# Fitting a helical minibinder to an aromatic surface

This site asks a binder to cover broad tryptophan, tyrosine and phenylalanine rings while accommodating the charged side chains beside them. The mostly helical surface belongs to the NACHT C-terminal Cysteine and Histidine-containing domain-containing protein from an unclassified Symploca.

Target sequence: MAARSIALKALLNNCRRENTRRLIADRINKINPENPHTVEVFLKLLQNTQDENTALLSAQSLGEMGNKKLEVVQTLLDLLVSTPERRIARGATSGLKKVFAADGLALLVTSLKGYLNDDTWENNFALYRYAYELLWHCASRMPYPDFYTLWHSDEIEEEG

The starting binder has 63 residues and meets the target with two helices.

Starting sequence: EEEEEEEEEEEIKEEFRALFKEMIKIQMSIQKTKDARTKKKLERIQARLFRIFFRLFEKAEKR

A model of the two together, with the target as the first chain:
């Protein structure tokens, strides 16, 4: 276990090909899923690769790690909100679905519902599109009363 | 011309909101329904709305 992890880290340090780096990082994660060095590999691949499949798979690996690490979750949210590139936004969305597969869905709803506005439509259409996708991910996985309360919170507050 | 494009965009944005609202209503009905036959029918309607909703995004992106 430890000797195999050390050997894989050495291979990672000497490899520059994107798909090989992703596969080595995935193998390191199977041995030690909390390894911080693989987070950096997946983030760089997600942000820099020109191959859509590599971006998607890297983001999914980040998502599987992120349900245990708040900083990975925050990084995926920041990428989704700030990136100009649809490929990166799609990847971040896929990763967030992995992080928020069952827990934390309320946080995702409250974080994203505000982006369904004219500014996002005009200036970051990818965010507008993927915010709806993530909100549907939440709506389809939450008890309806929980989603209803979060989704209509502005209407409930306005009238008593 | 710009006024016509803004009106078309507002109509498209309203269609997204209307479809998503319907998807949420059907999701509520699916969760409340105990009859398996009715639930399956509602799930088929939901799947159709889901396809329409995301096809609309594909059209909006090509603009």
């Amino acid at each position: 276990m430890a000797a195999r992890s050390i050997a894989l880290k050495a291979l990672l340090n000497n490899c520059r090909r994107e798909n090989t780096r992703r596969l080595i990082a995935d193998r390191i994660n199977k041995i030690n899923p909390e390894n911080p060095h693989t987070v950096e590999v997946f983030l760089k691949l997600l942000q820099n690769t020109q191959d859509e499949n590599t971006a998607l798979l890297s983001a999914q690996s980040l998502g599987e790690m992120g349900n245990k690490k708040l900083e990975v979750v925050q990084t995926l949210l920041d990428l989704l909100v700030s990136t100009p590139e649809r490929r990166i936004a799609r990847g971040a969305t896929s990763g967030l679905k992995k992080v928020f597969a069952a827990d934390g869905l309320a946080l995702l709803v409250t974080s994203l519902k505000g982006y369904l506005n004219d500014d996002t439509w005009e200036n970051n259409f990818a965010l507008y599109r993927y915010a709806y996708e993530l909100l549907w991910h939440c709506a389809s996985r939450m008890p309806y009363p929980d989603f209803y309360t979060l989704w209509h919170s502005d209407e409930i507050e306005e009238e008593g | 011309e710009e006024e016509e494009e803004e009106e078309e965009e507002e109509e498209i944005k309203e269609e997204f909101r209307a479809l998503f609202k319907e998807m949420i209503k059907i999701q509520m009905s699916i969760q409340k329904t105990k009859d398996a036959r009715t639930k399956k029918k509602l799930e088929r309607i939901q799947a159709r709305l889901f396809r329409i909703f995301f096809r609309l995004f594909e059209k909006a992106e090509k603009r």

All structures and outcomes here are model-based predictions, untested by experiment. Each design makes its replacements in the incumbent, the best binder so far, and is compared with it.

## Helix 1 and its partners on helix 2

I need a binder at least as good as the incumbent. Does M28G clear that bar?

No, it is predicted to fall far short. The binder's Met28, on helix 1, rests against target Tyr144, and with glycine there the model finds no reliable binding position. Glycine removes the side chain and tends to destabilize helices, and either effect could be responsible.

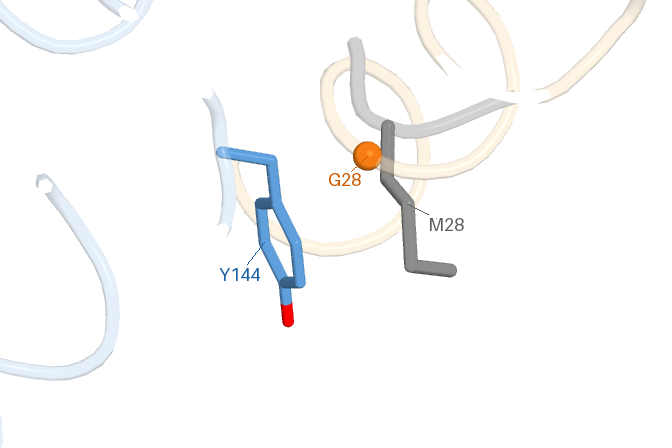
M28G beside target Tyr144, with the old side chain gray, the new residue orange and target residues blue. Only one of the repeated predictions is pictured each time, with dashes for its possible hydrogen bonds; the text counts only contacts that most of the models share.

In the model, does F20L/M28W tighten or loosen the complex?

It loosens the modelled complex greatly, leaving the binder's placement uncertain. In the incumbent, Phe20 on helix 1 nestles among target Tyr132, Leu135, Trp136 and Trp151. Leucine may underfill that space, or tryptophan may be too bulky beside target Tyr144.

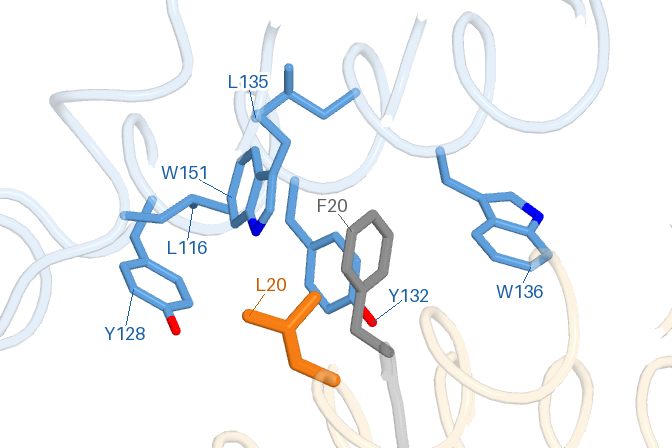
F20L among target residues including Tyr132, Leu135, Trp136 and Trp151.

Can I order R17F/I24L without worrying about losing binding?

No, predicted binding drops sharply, and no dependable complex emerges. On the incumbent's helix 1, Arg17 only grazes target Tyr132, while Ile24 lies against Tyr144, Phe147 and Trp151. One replacement removes a charge and the other reshapes a hydrophobic side chain, and this design alone cannot separate their effects.

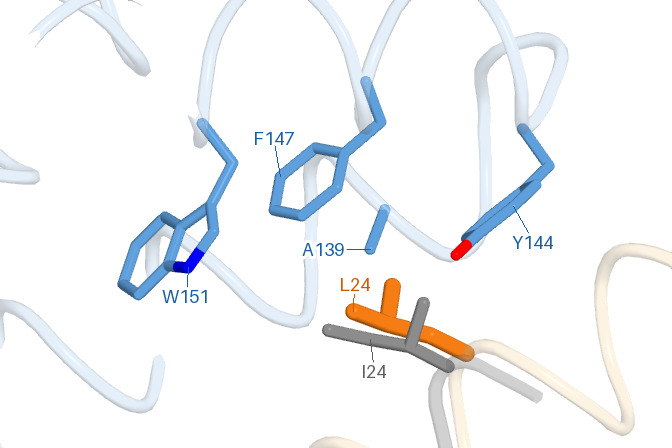
I24L with target Ala139, Tyr144, Phe147 and Trp151.

Where does K13N/A60P stand relative to the incumbent?

It is predicted to be far behind, with no trustworthy placement. The binder's Lys13, on helix 1, forms a salt bridge with target Asp118 and lies along Trp121, while its Ala60 touches target Phe125. Neutral asparagine cannot keep the salt bridge, and proline may distort the end of helix 2.

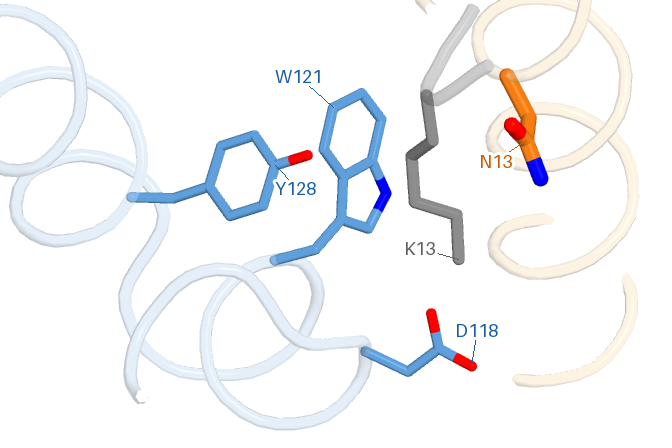
K13N overlaid on the earlier design's pose, with target Asp118, Trp121 and Tyr128.

Is I24M/F57Y at least as good as the incumbent?

No, it falls far short in the prediction, and its position on the target is unresolved. The binder's Phe57, on helix 2, fits among target Phe125, Tyr128, Arg129 and Tyr132, where an added hydroxyl may be hard to accommodate. Flexible methionine could also be a poorer fit than the binder's Ile24.

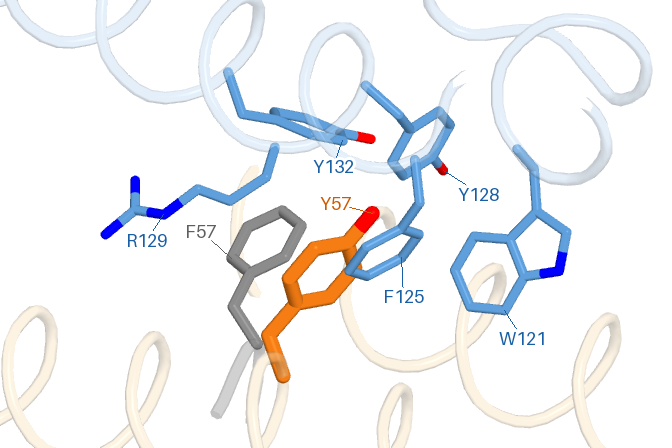
F57Y overlaid on the earlier design's pose, with target Trp121, Phe125, Tyr128, Arg129 and Tyr132.

Does Q27E/A60K tighten or loosen the modelled complex?

It loosens it severely, and the model cannot settle on an arrangement. The binder's Gln27, on helix 1, lies against target Trp136 and Ser140, so glutamate might bury an unpaired charge. Lysine in place of the binder's small Ala60 might instead crowd target Phe125.

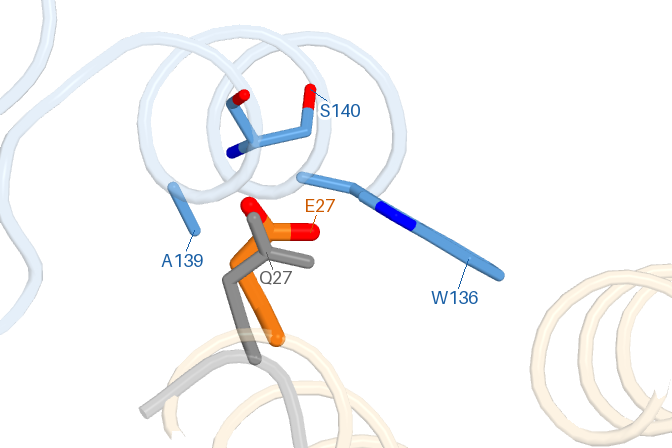
Q27E with target Trp136, Ala139 and Ser140.

Can I order I24L alone and expect to keep binding?

Yes, binding is predicted to improve, and this design becomes the incumbent. The binder's Leu24 keeps isoleucine's contacts with target Phe147 and Trp151 but exchanges Tyr144 for Trp136. Leucine branches farther from the backbone and favors helices, which may improve the fit. The earlier R17F/I24L loss now points to R17F, alone or in combination.

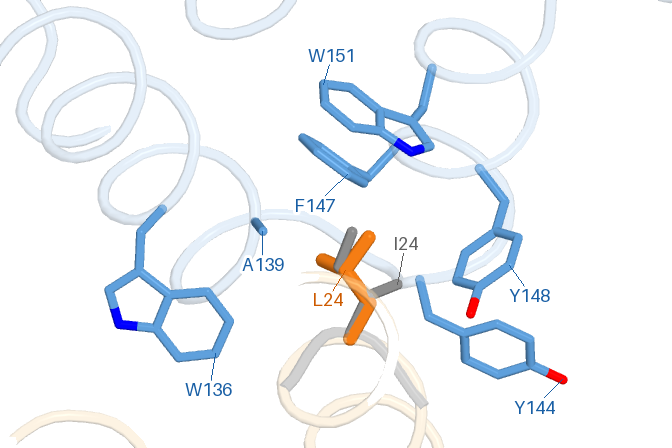
I24L among target residues including Trp136, Tyr144, Phe147 and Trp151.

How does R17K/M28G compare with the new incumbent?

It lands far behind in predicted binding and cannot be placed reliably. Lysine preserves the charge of the binder's Arg17 near target Tyr132, but glycine removes the side chain covering target Tyr144. M28G is the likelier cause, given its earlier result, although R17K is not cleared.

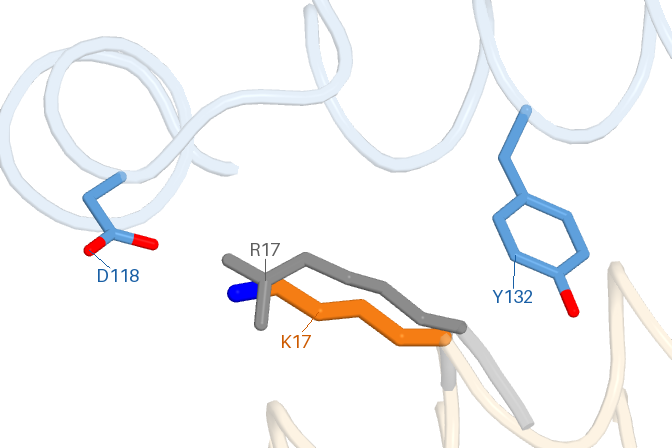
R17K with target Asp118 and Tyr132.

Does E9D/Q31E meet the standard set by the incumbent?

No, it is predicted to miss by a wide margin, with no convincing complex. On the incumbent's helix 1, Glu9 just brushes target Trp121, whereas Gln31 hydrogen-bonds to the backbone of target Met142 and Tyr144 and rests against Pro143 and Tyr144. Glutamate lacks glutamine's hydrogen-bond donor, a plausible cause, though E9D may contribute.

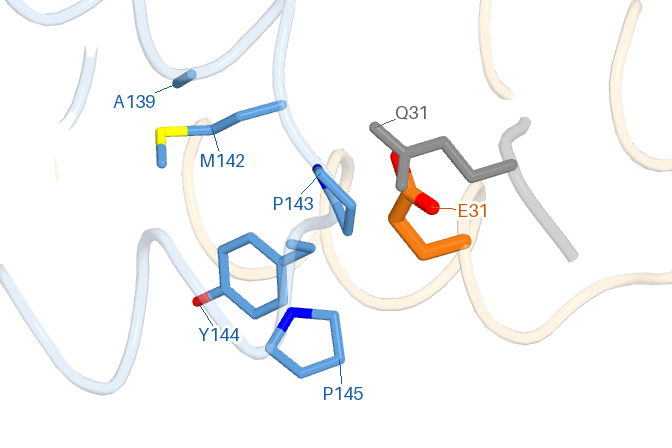
Q31E beside target residues including Met142, Pro143 and Tyr144.

## Around the target's Tyr132 and Trp136

Is the modelled complex tighter or looser with F20D/F53W?

It is much looser, and the model has no firm position for the binder. Aspartate puts a charge where the binder's Phe20 fills a hydrophobic hollow, which is probably costly. On helix 2, Phe53 leans on target Tyr132, and the larger tryptophan may not fit there.

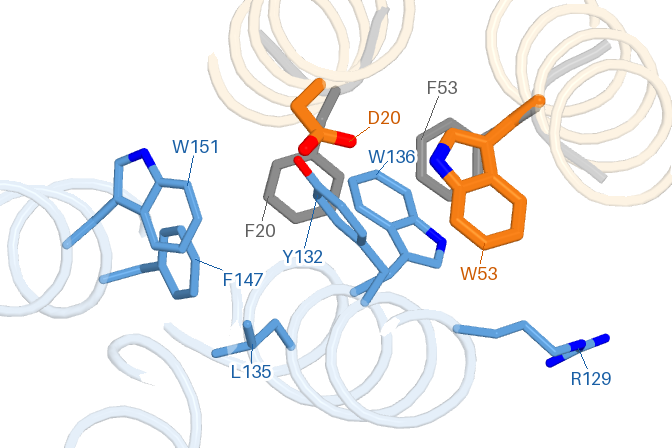
F20D/F53W overlaid on the earlier design's pose, with target residues including Tyr132, Leu135, Trp136 and Trp151.

Is L24A/E61A safe to order if I want to preserve binding?

No, binding is expected to fall steeply, and the docking becomes uncertain. Alanine probably cannot match the reach of the binder's Leu24 toward target Trp136, Phe147 and Trp151. Losing Glu61 from helix 2 also removes a salt bridge to target Arg86 and contact with Phe125, so either replacement could matter.

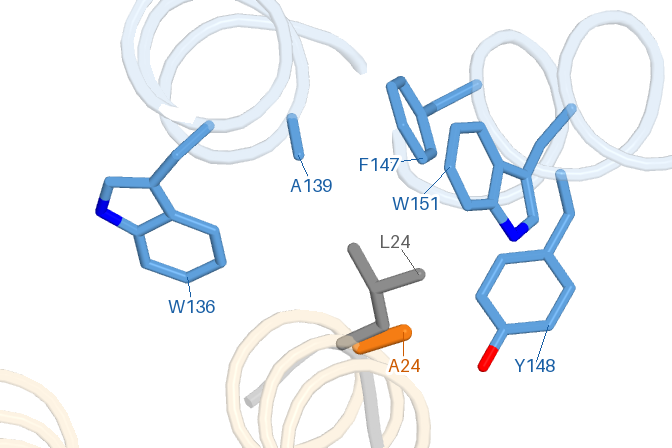
L24A overlaid on the earlier design's pose, with target residues including Trp136, Phe147 and Trp151.

Would you tell me where M23Q stands against the incumbent?

It trails far behind in the prediction, without a credible bound arrangement. The binder's Met23, on helix 1, lies against target Trp136. Glutamine is similar in length but polar, which suggests that this ring needs a nonpolar partner here.

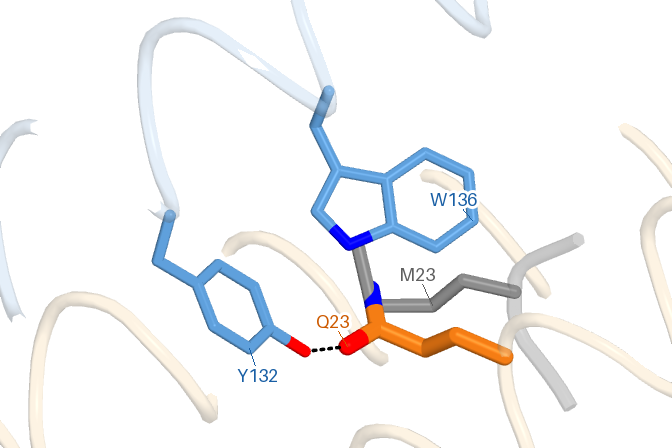
M23Q with target Tyr132 and Trp136.

## Across the site, from the target's Arg86 to Tyr144

If I need to equal the incumbent, will E58D do?

Yes, it is predicted to match it roughly, but it is not carried forward. The binder's Glu58, on helix 2, has no lasting contact with the target. Aspartate keeps the charge and only skims target Arg86, apparently too lightly to matter.

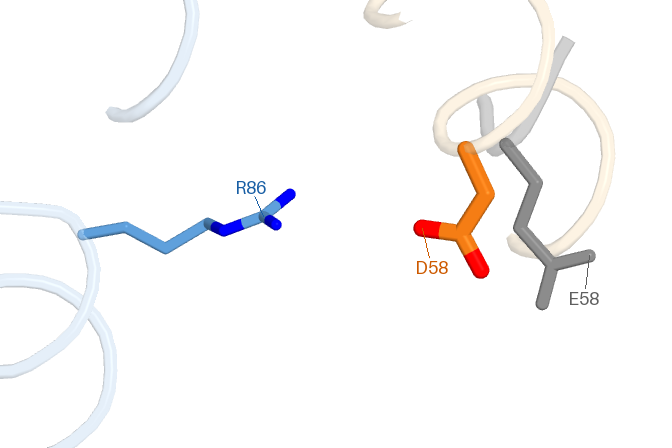
E58D with target Arg86.

With Leu24 in the binder, does M28G tighten or loosen the modelled complex?

It loosens it greatly, again leaving the model unsure where the binder sits. Leu24 evidently cannot make up for losing Met28 against target Tyr144, or for glycine's flexibility. M28G alone is therefore enough to account for the R17K/M28G result.

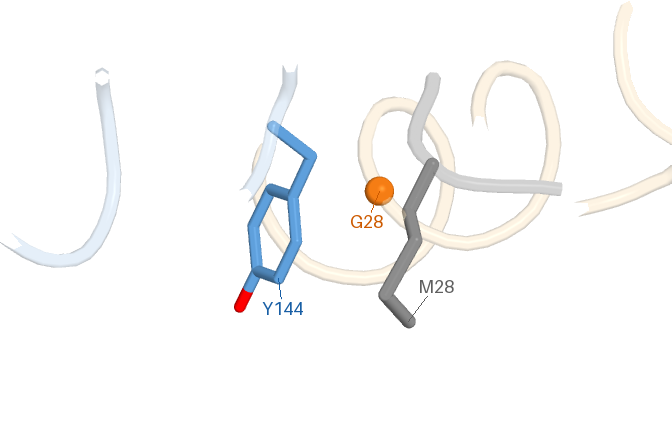
M28G beside target Tyr144.

Can I order I12L/F50Y without sacrificing binding?

Yes, predicted binding improves, and both replacements join I24L in the incumbent. On helix 1, Leu12 touches target Trp121 as isoleucine does, and on helix 2, Tyr50 meets target Trp136 as phenylalanine does. The unchanged partners do not explain the gain, and neither replacement can be credited separately.

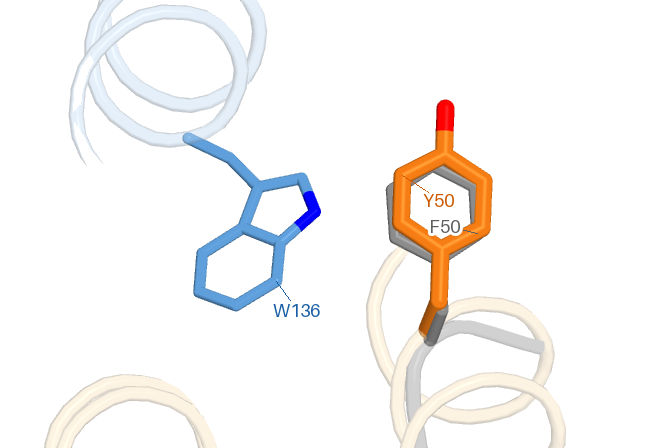
F50Y beside target Trp136.

Where does Q31S/R55S stand against this incumbent?

It falls behind in predicted binding. The binder's Ser31 loses glutamine's hydrogen bonds to the target backbone and scarcely reaches Tyr144, while its Gln27 loses contact with target Ser140. Position 55, on helix 2, makes no regular contact before or after, so serine's short reach at 31 is the likelier cause.

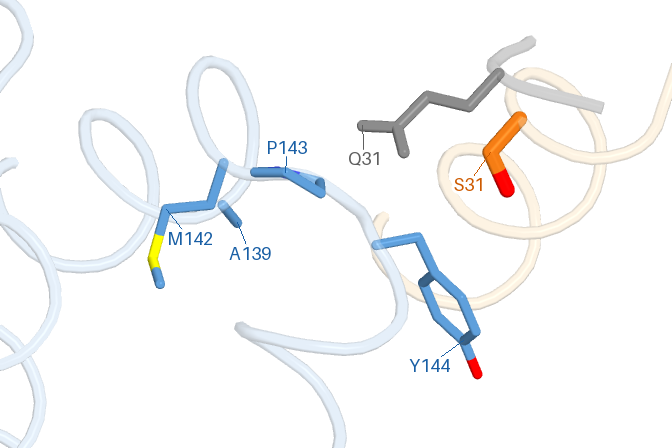
Q31S with target Ala139, Met142, Pro143 and Tyr144.

Does F20Y/L24M clear the incumbent's bar?

No, the prediction puts it far below, with no well-defined complex. The binder's Phe20 and Leu24 both press on target Trp136 and Trp151. A buried hydroxyl or a more flexible chain could upset that shared packing. Methionine at 24 also appears in an earlier large loss, but is never tried alone.

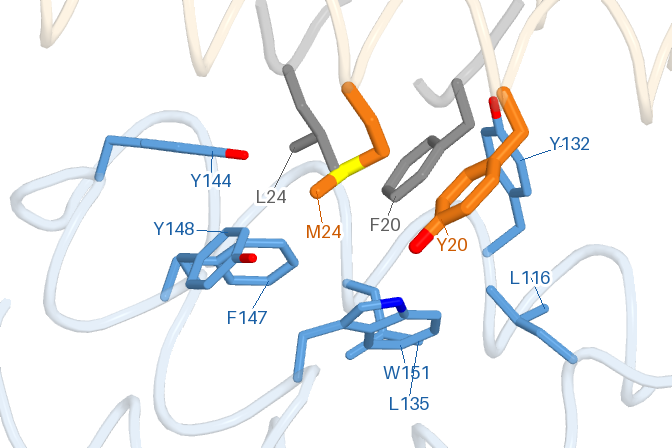
F20Y/L24M among target residues including Tyr132, Leu135, Phe147 and Trp151.

## The binder's loop and the adjoining stretch of helix 2

In the model, does K39R tighten or loosen the complex?

Neither: the modelled complex is about as tight, and the incumbent stays. This replacement on helix 2 keeps the positive charge, and neither side chain engages the target consistently, which probably explains the result.

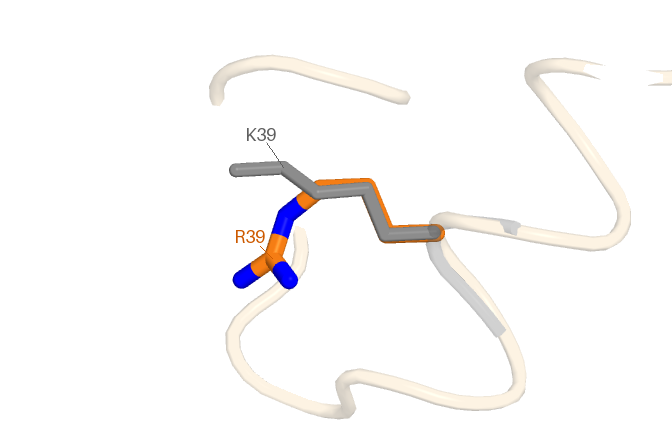
K39R, with no target residue close enough to be drawn.

Could I order K34T and expect binding to hold?

Yes, binding is predicted to hold about steady, though the replacement is not kept. Position 34 lies in the binder's loop, where neither lysine nor threonine has a persistent target partner, so its charge seems dispensable.

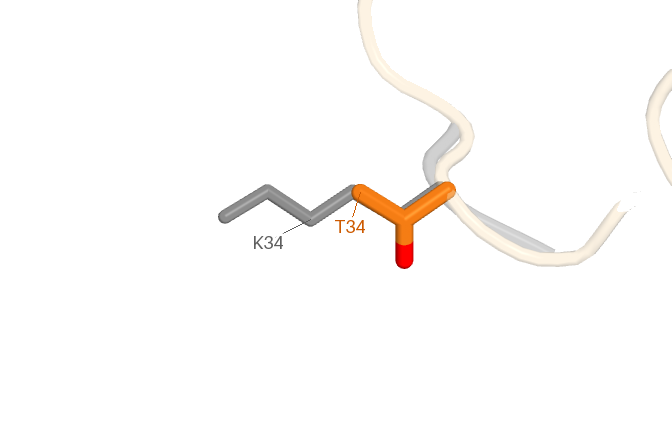
K34T, with no target residue near enough to show.

## The whole interface

The best design overall carries I12L/I24L/F50Y. It is predicted to bind far better than the starting binder, and its interface is modelled with confidence.

Final sequence: EEEEEEEEEEELKEEFRALFKEMLKIQMSIQKTKDARTKKKLERIQARLYRIFFRLFEKAEKR

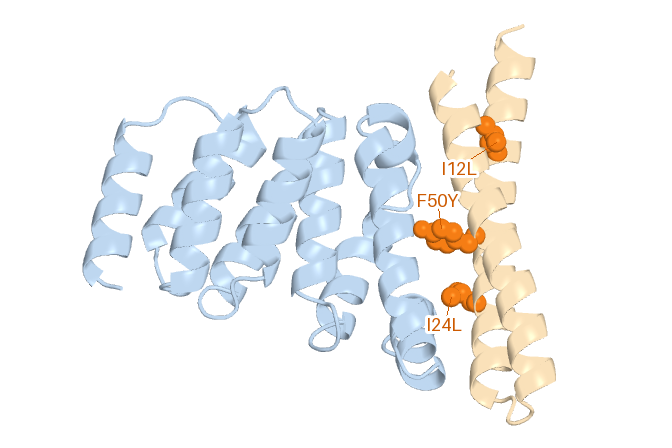
The final complex, with the target pale blue, the binder pale orange and side chains that differ from the start as orange spheres.

What does this target want from a binder?

The predictions favor a closely fitted hydrophobic center, with the binder's Phe20, Met23 and Leu24 gathered around target Trp136 and its neighbors, and Met28 on target Tyr144. Single replacements support methionine over glutamine at 23, leucine over isoleucine at 24, and methionine over glycine at 28. The binder's Phe16, Phe53, Phe54 and Phe57 extend the packing along the target from Trp121 to Glu133. Its Leu12 and Tyr50 are favored as a pair.

Around that center, the favored designs keep specific polar partners: binder Gln31 for the target backbone at Met142 and Tyr144, Lys13 for target Asp118, and Glu61 for target Arg86. The evidence for these comes from contacts and paired replacements, so it is less direct.

The predictions argue against shrinking the central side chains, adding charge or polarity among them, or putting glycine or proline into the contacting helices. A light contact does not guarantee freedom, as R17F suggests. The replacements tried at binder positions 34, 39 and 58 are tolerated, but bring no predicted gain.